The target is a putative ArsR-family transcriptional regulator from Actinoplanes.

Target sequence: MPSGSMSMEIVAPEEARPSQRAATEDASRPSLVLSIIARAGGVTLMRGPVEAERAGVIAGMFKALGDPVRLRLLSMIASAPEGEICVCDLSGEFPLTGPTISHHLRILREAGLVDCDRRGTWVYYRSVPDTLTLLADVLDVT

Starting minibinder: PNISPDQFFALAGDEIFDDMPESWDDEDKKKVLKLFKKVLKENNISESILSQLLKDWDEFMKELQ

Backbone model:
Amino acid sequence: MPSGSMSMEIVAPEEARPSQRAATEDASRPSLVLSIIARAGGVTLMRGPVEAERAGVIAGMFKALGDPVRLRLLSMIASAPEGEICVCDLSGEFPLTGPTISHHLRILREAGLVDCDRRGTWVYYRSVPDTLTLLADVLDVT
Amino acid sequence: PNISPDQFFALAGDEIFDDMPESWDDEDKKKVLKLFKKVLKENNISESILSQLLKDWDEFMKELQ
């Protein structure tokens, strides 16, 4: 249930410009993940040298996870009992400010590791299993 | 007067941090501050919420170091 007034009237006559405004088509999120998979999917380090462009994409995904806060955020999102979690619940688990949490979540989202959607004044996050599988394949030693 | 500071940053974060690199130099920090102020003006934020948003922002900028 929304805790605020229905009028988000403090929002300018035009919308607040959240990330979901740019996604007029329902496929914008899958397009990002599909692009990542196309550029860096099917790579396993033990099967041979990785060419530079793919290495760059893959390194970016690992760099997004190479931060303790971001790893914990992803863990909380991925293990959420409902398969998704509200930003407000994530913020409550960290002694971090809203901008810091938002910054880290953006980094994870741009790497294709999480996805979000807006429901009124609430923003919900979920993990992206295809991207996680990509990274597991990279490190596969079988 | 109904959104919390956390809701504000969750809703506006992509606009504020649009096209920002993961590692920020001083010019990046100036750019993001300008975007933050722009979003605050565009949404006519109440004085009570504004004070907390500015405090959270200052703390965030300190954490970037």

All the structures and binding effects described here are computed, and none comes from an experiment.

Round 1 makes the binder edits I3R and F17K, and predicted affinity falls. Both swap a hydrophobic side chain for a long, positive one, in the N-terminal loop and helix 1 respectively. Neither the starting design nor this variant docks convincingly, so there are no reliable contacts to explain the drop. The start remains the incumbent, meaning the best design so far.

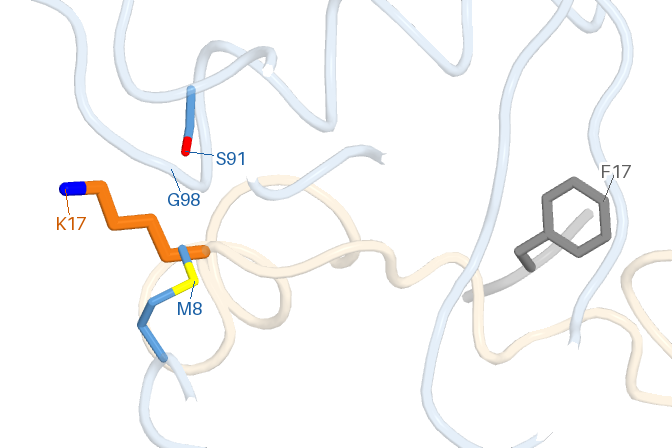
F17K near target M8, S91 and G98, with the old binder overlaid on the new pose, the old side chain in gray, the new one in orange and target residues in blue. Throughout, dashed lines are the polar contacts of just the one model drawn; the description keeps to bonds found in a majority of the models.

In round 2, N43K with N44I is computed to be unfavorable. Neighboring binder asparagines, at the end of helix 2 and in the following loop, give way to a positive residue and a branched hydrophobic one. The binding mode stays unresolved, so neither can be singled out, and both are dropped.

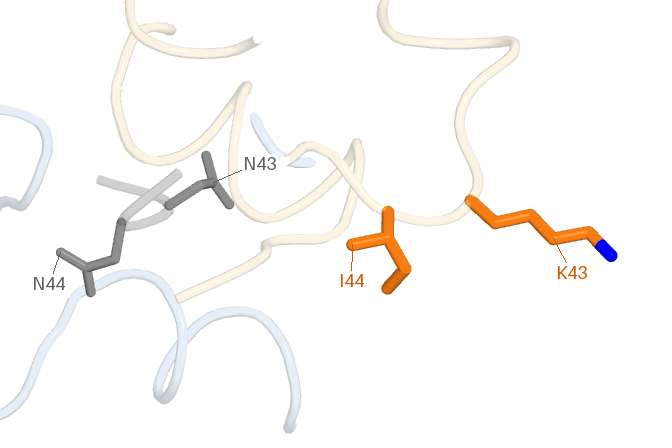
N43K and N44I, with the old binder overlaid on the new pose and no target residue close enough to draw.

Round 3 combines L11V and N43L, and the variant is predicted to bind more weakly. Valine shortens a hydrophobic side chain in binder helix 1, while leucine removes the hydrogen-bonding amide at position 43. With no dependable placement on the target, the cause is unclear. The incumbent stays.

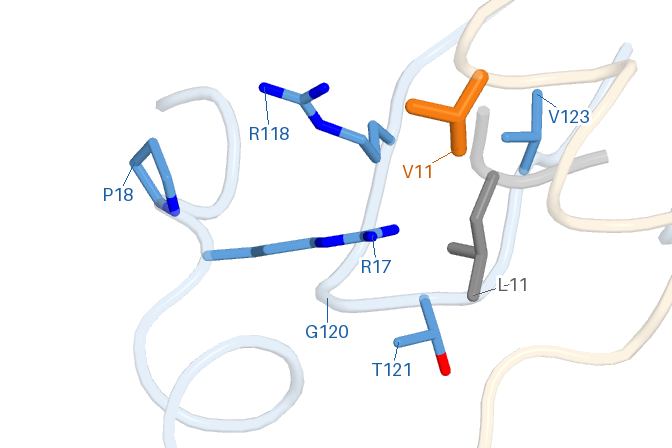
L11V with target R17, P18, R118, G120, T121 and V123.

Round 4 tries I3V and D56E, which leave predicted affinity about where it was. This time the model does show contacts. Binder V3 rests against target T121, and the longer E56 in helix 3 lies on target T97 and hydrogen-bonds to the backbone of G98. A more definite pose brings no clear gain here, and the pair is not kept.

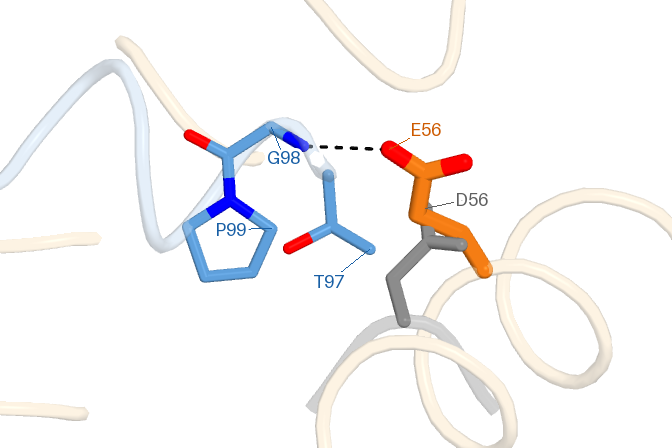
D56E with target T97, G98 and P99.

E22D, in round 5, is computed to be roughly neutral. It shortens a binder loop residue while preserving its negative charge. The complex is uncertain with either acid, so this says little about the position, and E22 stays.

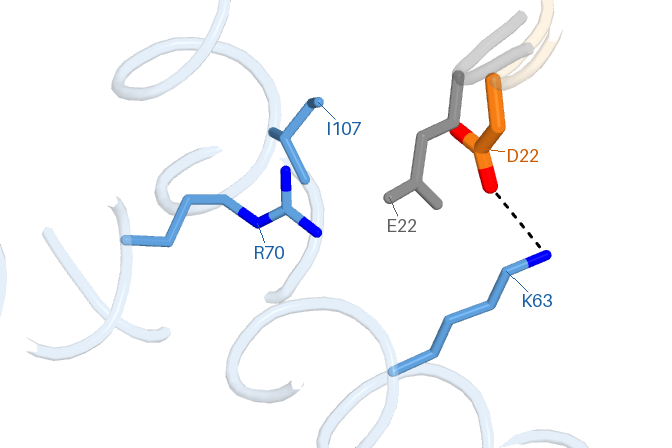
E22D with target K63, R70 and I107.

Round 6 pairs I3N with N44L, and the result is inferior by the score. One binder loop position turns polar and the other hydrophobic. The model still cannot place the binder reliably, which leaves the loss unexplained. Both edits are discarded.

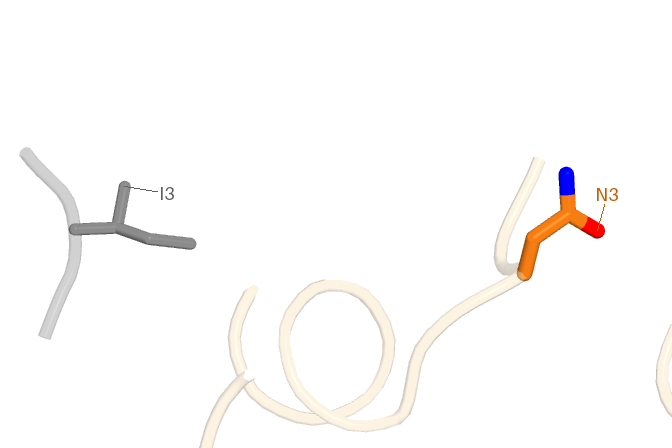
I3N, with the old binder overlaid on the new pose and no target residue close enough to draw.

Round 7 makes E59D, and predicted binding hardly changes. This is another shortened acid, now in binder helix 3, with no trustworthy contacts before or after. The start is still the incumbent.

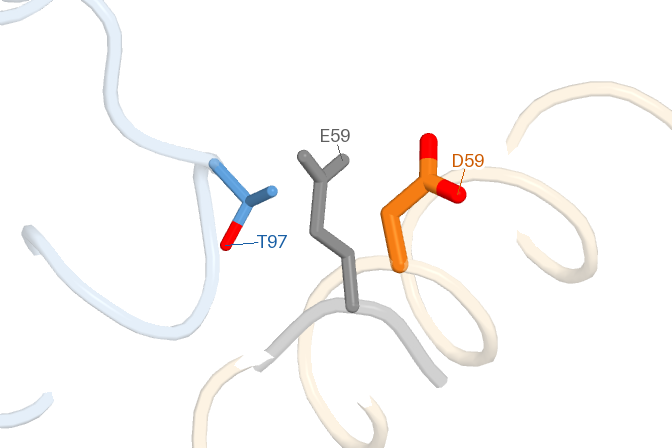
E59D beside target T97.

With L11V and F60L in round 8, predicted affinity drops. Both reduce hydrophobic bulk on the binder, and the second removes an aromatic ring from helix 3. L11V has now appeared in two unfavorable pairs, but it is never tested alone and the docking remains ambiguous, so suspicion is as far as that goes. Neither edit is retained.

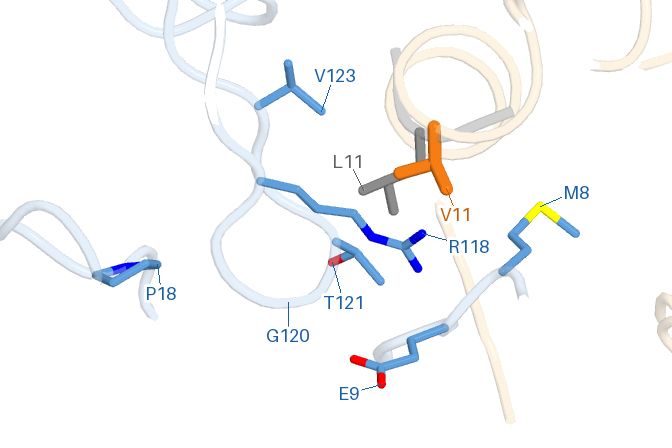
L11V with target M8, E9, P18, R118, G120, T121 and V123.

Round 9 introduces D6S, which is about level with the incumbent by the score. An acid near the start of binder helix 1 becomes a small, neutral hydroxyl residue. The serine only grazes target S91, apparently too little to matter, and D6 is kept.

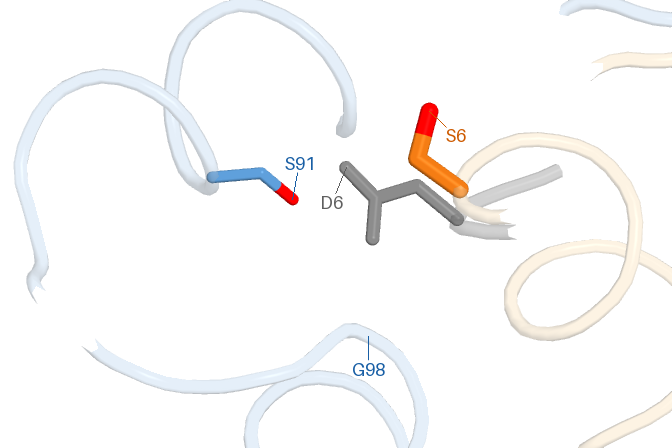
D6S with target S91 and G98.

In round 10, the binder with G13Q and N44D is predicted to bind more tightly. Where the start had no settled binding mode, binder Q13 now hydrogen-bonds to Y125 on a target strand. Glutamine supplies reach and a polar tip that glycine lacks, and it generally suits a helix better too. D44, in the loop, makes no persistent contact with the target. That makes Q13 the easier explanation, although the edits arrive together and an indirect contribution from D44 is possible. Both go into the new incumbent.

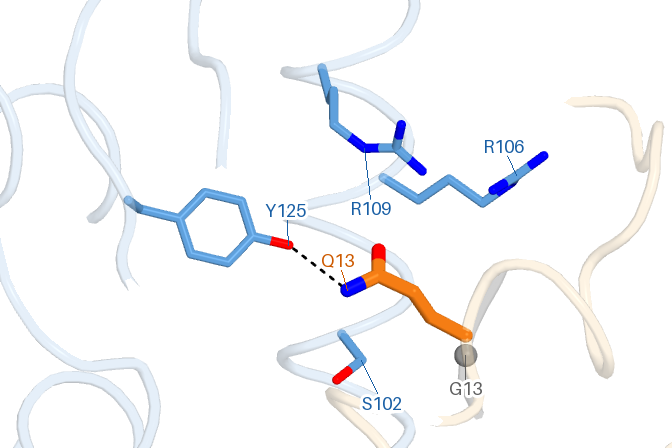
G13Q with target S102, R106, R109 and Y125.

Round 11 adds F60Y alone, and predicted affinity rises sharply. Binder F60 already lies against P99, T100 and H103 on a target helix. Tyrosine preserves that ring packing and adds a hydrogen bond to H103, a good match for a surface that offers both a nonpolar proline ring and a polar histidine.

The binder also shifts. Its F17 gains contact with target P99, its D18 forms a salt bridge with target R106, and its N43 hydrogen-bonds to target R118. Meanwhile binder I3 and F8 leave target I10 and M8, respectively, and binder E22 loses its salt bridge to target K63. The gain belongs to this one edit, but it probably reflects the whole reseating as well as the new hydroxyl's bond. Y60 is carried forward.

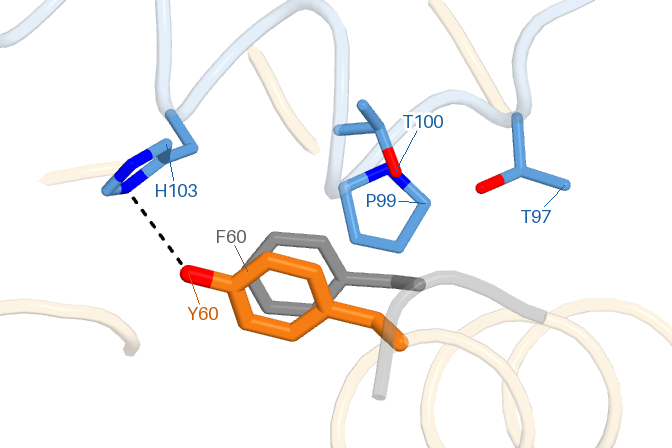
F60Y with target T97, P99, T100 and H103.

Round 12 tests P1R and L11Q, a pair computed to be strongly unfavorable. In the incumbent, binder P1 has no lasting target contact, whereas L11 nestles against target R118, T121 and V123. After the edits, the model loses its well-defined binding mode. Putting a polar amide where leucine covered nonpolar surface is the likelier cause, though the added charge at the N-terminus cannot be cleared. The incumbent holds.

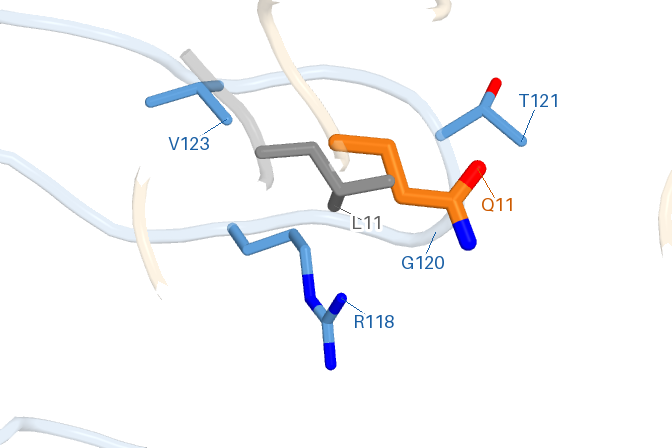
L11Q with target R118, G120, T121 and V123.

Round 13 brings P1G and A10D, and the variant is predicted to bind far more weakly. Binder A10 fits against target V87 and V123 while its backbone hydrogen-bonds to target S102. The variant no longer docks reliably. Aspartate is larger and charged, and burying it against valines would be costly, so I suspect it more than the change at the non-contacting first residue. The pairing prevents proof, and neither is kept.

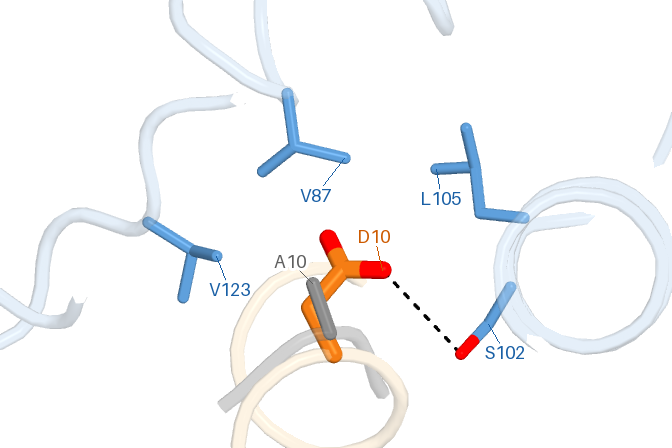
A10D with target V87, S102, L105 and V123.

D6N in round 14 makes little difference to predicted affinity. Binder D6 touches target S91 and hydrogen-bonds to both that serine and the backbone of G98. Asparagine keeps all of this and adds some packing on G98. The site seems to accept a short polar side chain with or without a charge, and the incumbent keeps D6.

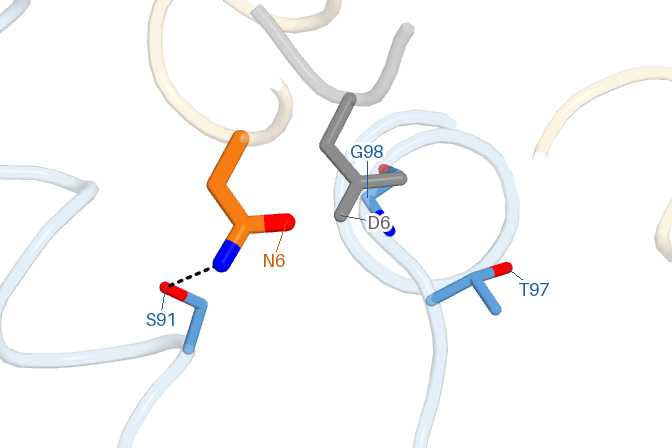
D6N with target S91, T97 and G98.

Round 15 combines D14E and Y60D, and the outcome is far inferior by the score. Binder E14 preserves the salt bridges that D14 makes to target R106 and R109, and also leans on R109. Binder D60 still touches target P99 and forms hydrogen bonds to T100 and its backbone, but it gives up the tyrosine's packing on T100 and H103 and the bond to H103. The loss of the ring is the more plausible cause, which would mean that new hydrogen bonds do not make up for broad aromatic contact here. Both edits are rejected.

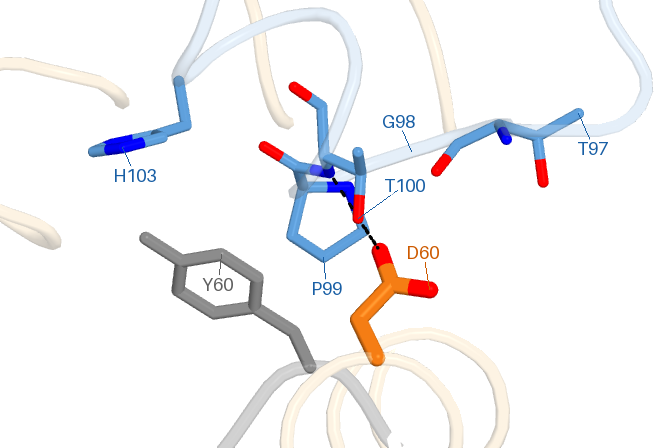
Y60D with target T97, G98, P99, T100 and H103.

For P5S with W57F in round 16, predicted affinity goes up. Binder position 5 makes no sustained target contact as either proline or serine, and position 57 sits on target P99 as either tryptophan or phenylalanine. The contacts therefore do not explain the gain. The smaller ring may fit more comfortably, or serine may alter the start of helix 1, but the effects cannot be separated. This variant becomes the incumbent.

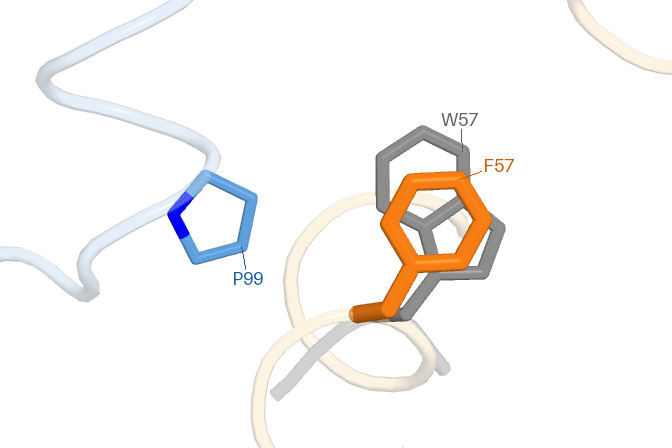
W57F beside target P99.

Round 17 makes the single edit N43V, and predicted binding weakens greatly. The asparagine at the end of binder helix 2 hydrogen-bonds to target R118, which valine's side chain cannot do, and V43 has no stable target contact. Elsewhere, binder D14 loses its salt bridge to target R106 and binder I45 comes off target T121, while binder L11 picks up contact with target V123. I infer that the amide helps hold the wider interface in position. This agrees with the unfavorable lysine and leucine variants, though those carried other edits and had no clear pose. N43 stays.

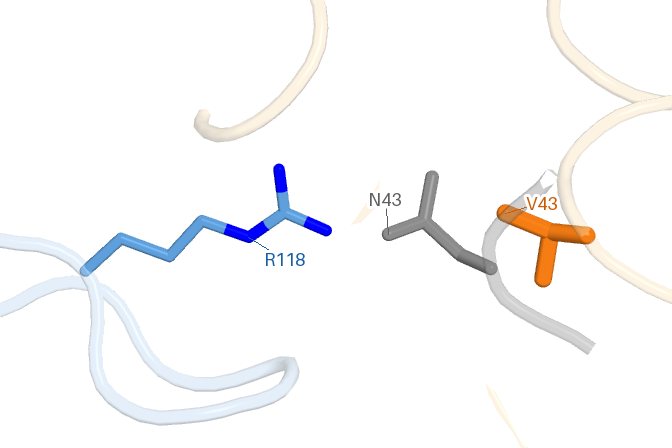
N43V beside target R118.

In round 18, L11M together with Y60V is computed to be highly unfavorable. The incumbent's L11 rests on target R118 and T121, and its Y60 covers target P99, T100 and H103 and hydrogen-bonds to the histidine. The variant has no convincing docked position. Methionine stays hydrophobic, while valine removes both the ring and the hydroxyl, so Y60V looks the more damaging, but either or both could be responsible. The incumbent is unchanged.

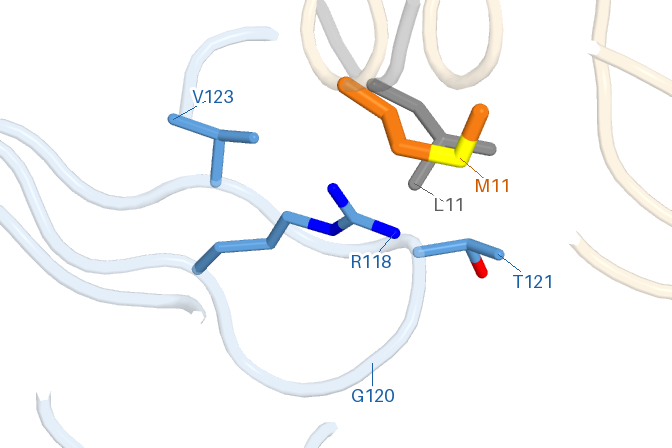
L11M with target R118, G120, T121 and V123.

The best design overall is the one from round 16, carrying P5S, G13Q, N44D, W57F and F60Y. It is predicted to bind far more tightly than the start, and its modelled interface is well defined.

Final sequence: PNISSDQFFALAQDEIFDDMPESWDDEDKKKVLKLFKKVLKENDISESILSQLLKDFDEYMKELQ

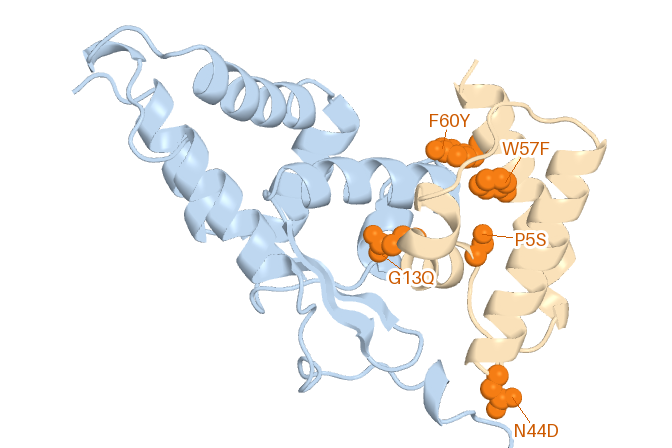
The whole final complex, with the target in pale blue, the binder in pale orange and the side chains that differ from the start as orange spheres.

For this target, the predictions favor a binder that lays aromatic rings around target P99 and the helix running on to R106. Binder F9, F17, F57 and Y60 all touch that proline. Tyrosine at 60 is the best-supported choice, since it both packs and hydrogen-bonds to target H103. Nearby, binder D56 and E59 lie against target T97, and binder E63 hydrogen-bonds to target T100.

Along binder helix 1, the models favor a small alanine at 10 against target V87 and V123, and leucine at 11 against target R118 and T121, with binder I3 and I45 also resting on that threonine. The backbone of binder residues 9 and 10 hydrogen-bonds to target S102. Around this packing, the favored polar partners are a short acid or amide at binder position 6 for target S91, glutamine at 13 for target Y125, acids at 14 and 18 for the target's R106 and R109 patch, and asparagine at 43 for target R118.

The clearest thing the predictions argue against is replacing the amide at 43 with valine. On the weaker evidence of paired edits, they also disfavor a charge at 10, replacing the leucine at 11, and any of the non-aromatic side chains tried at 60.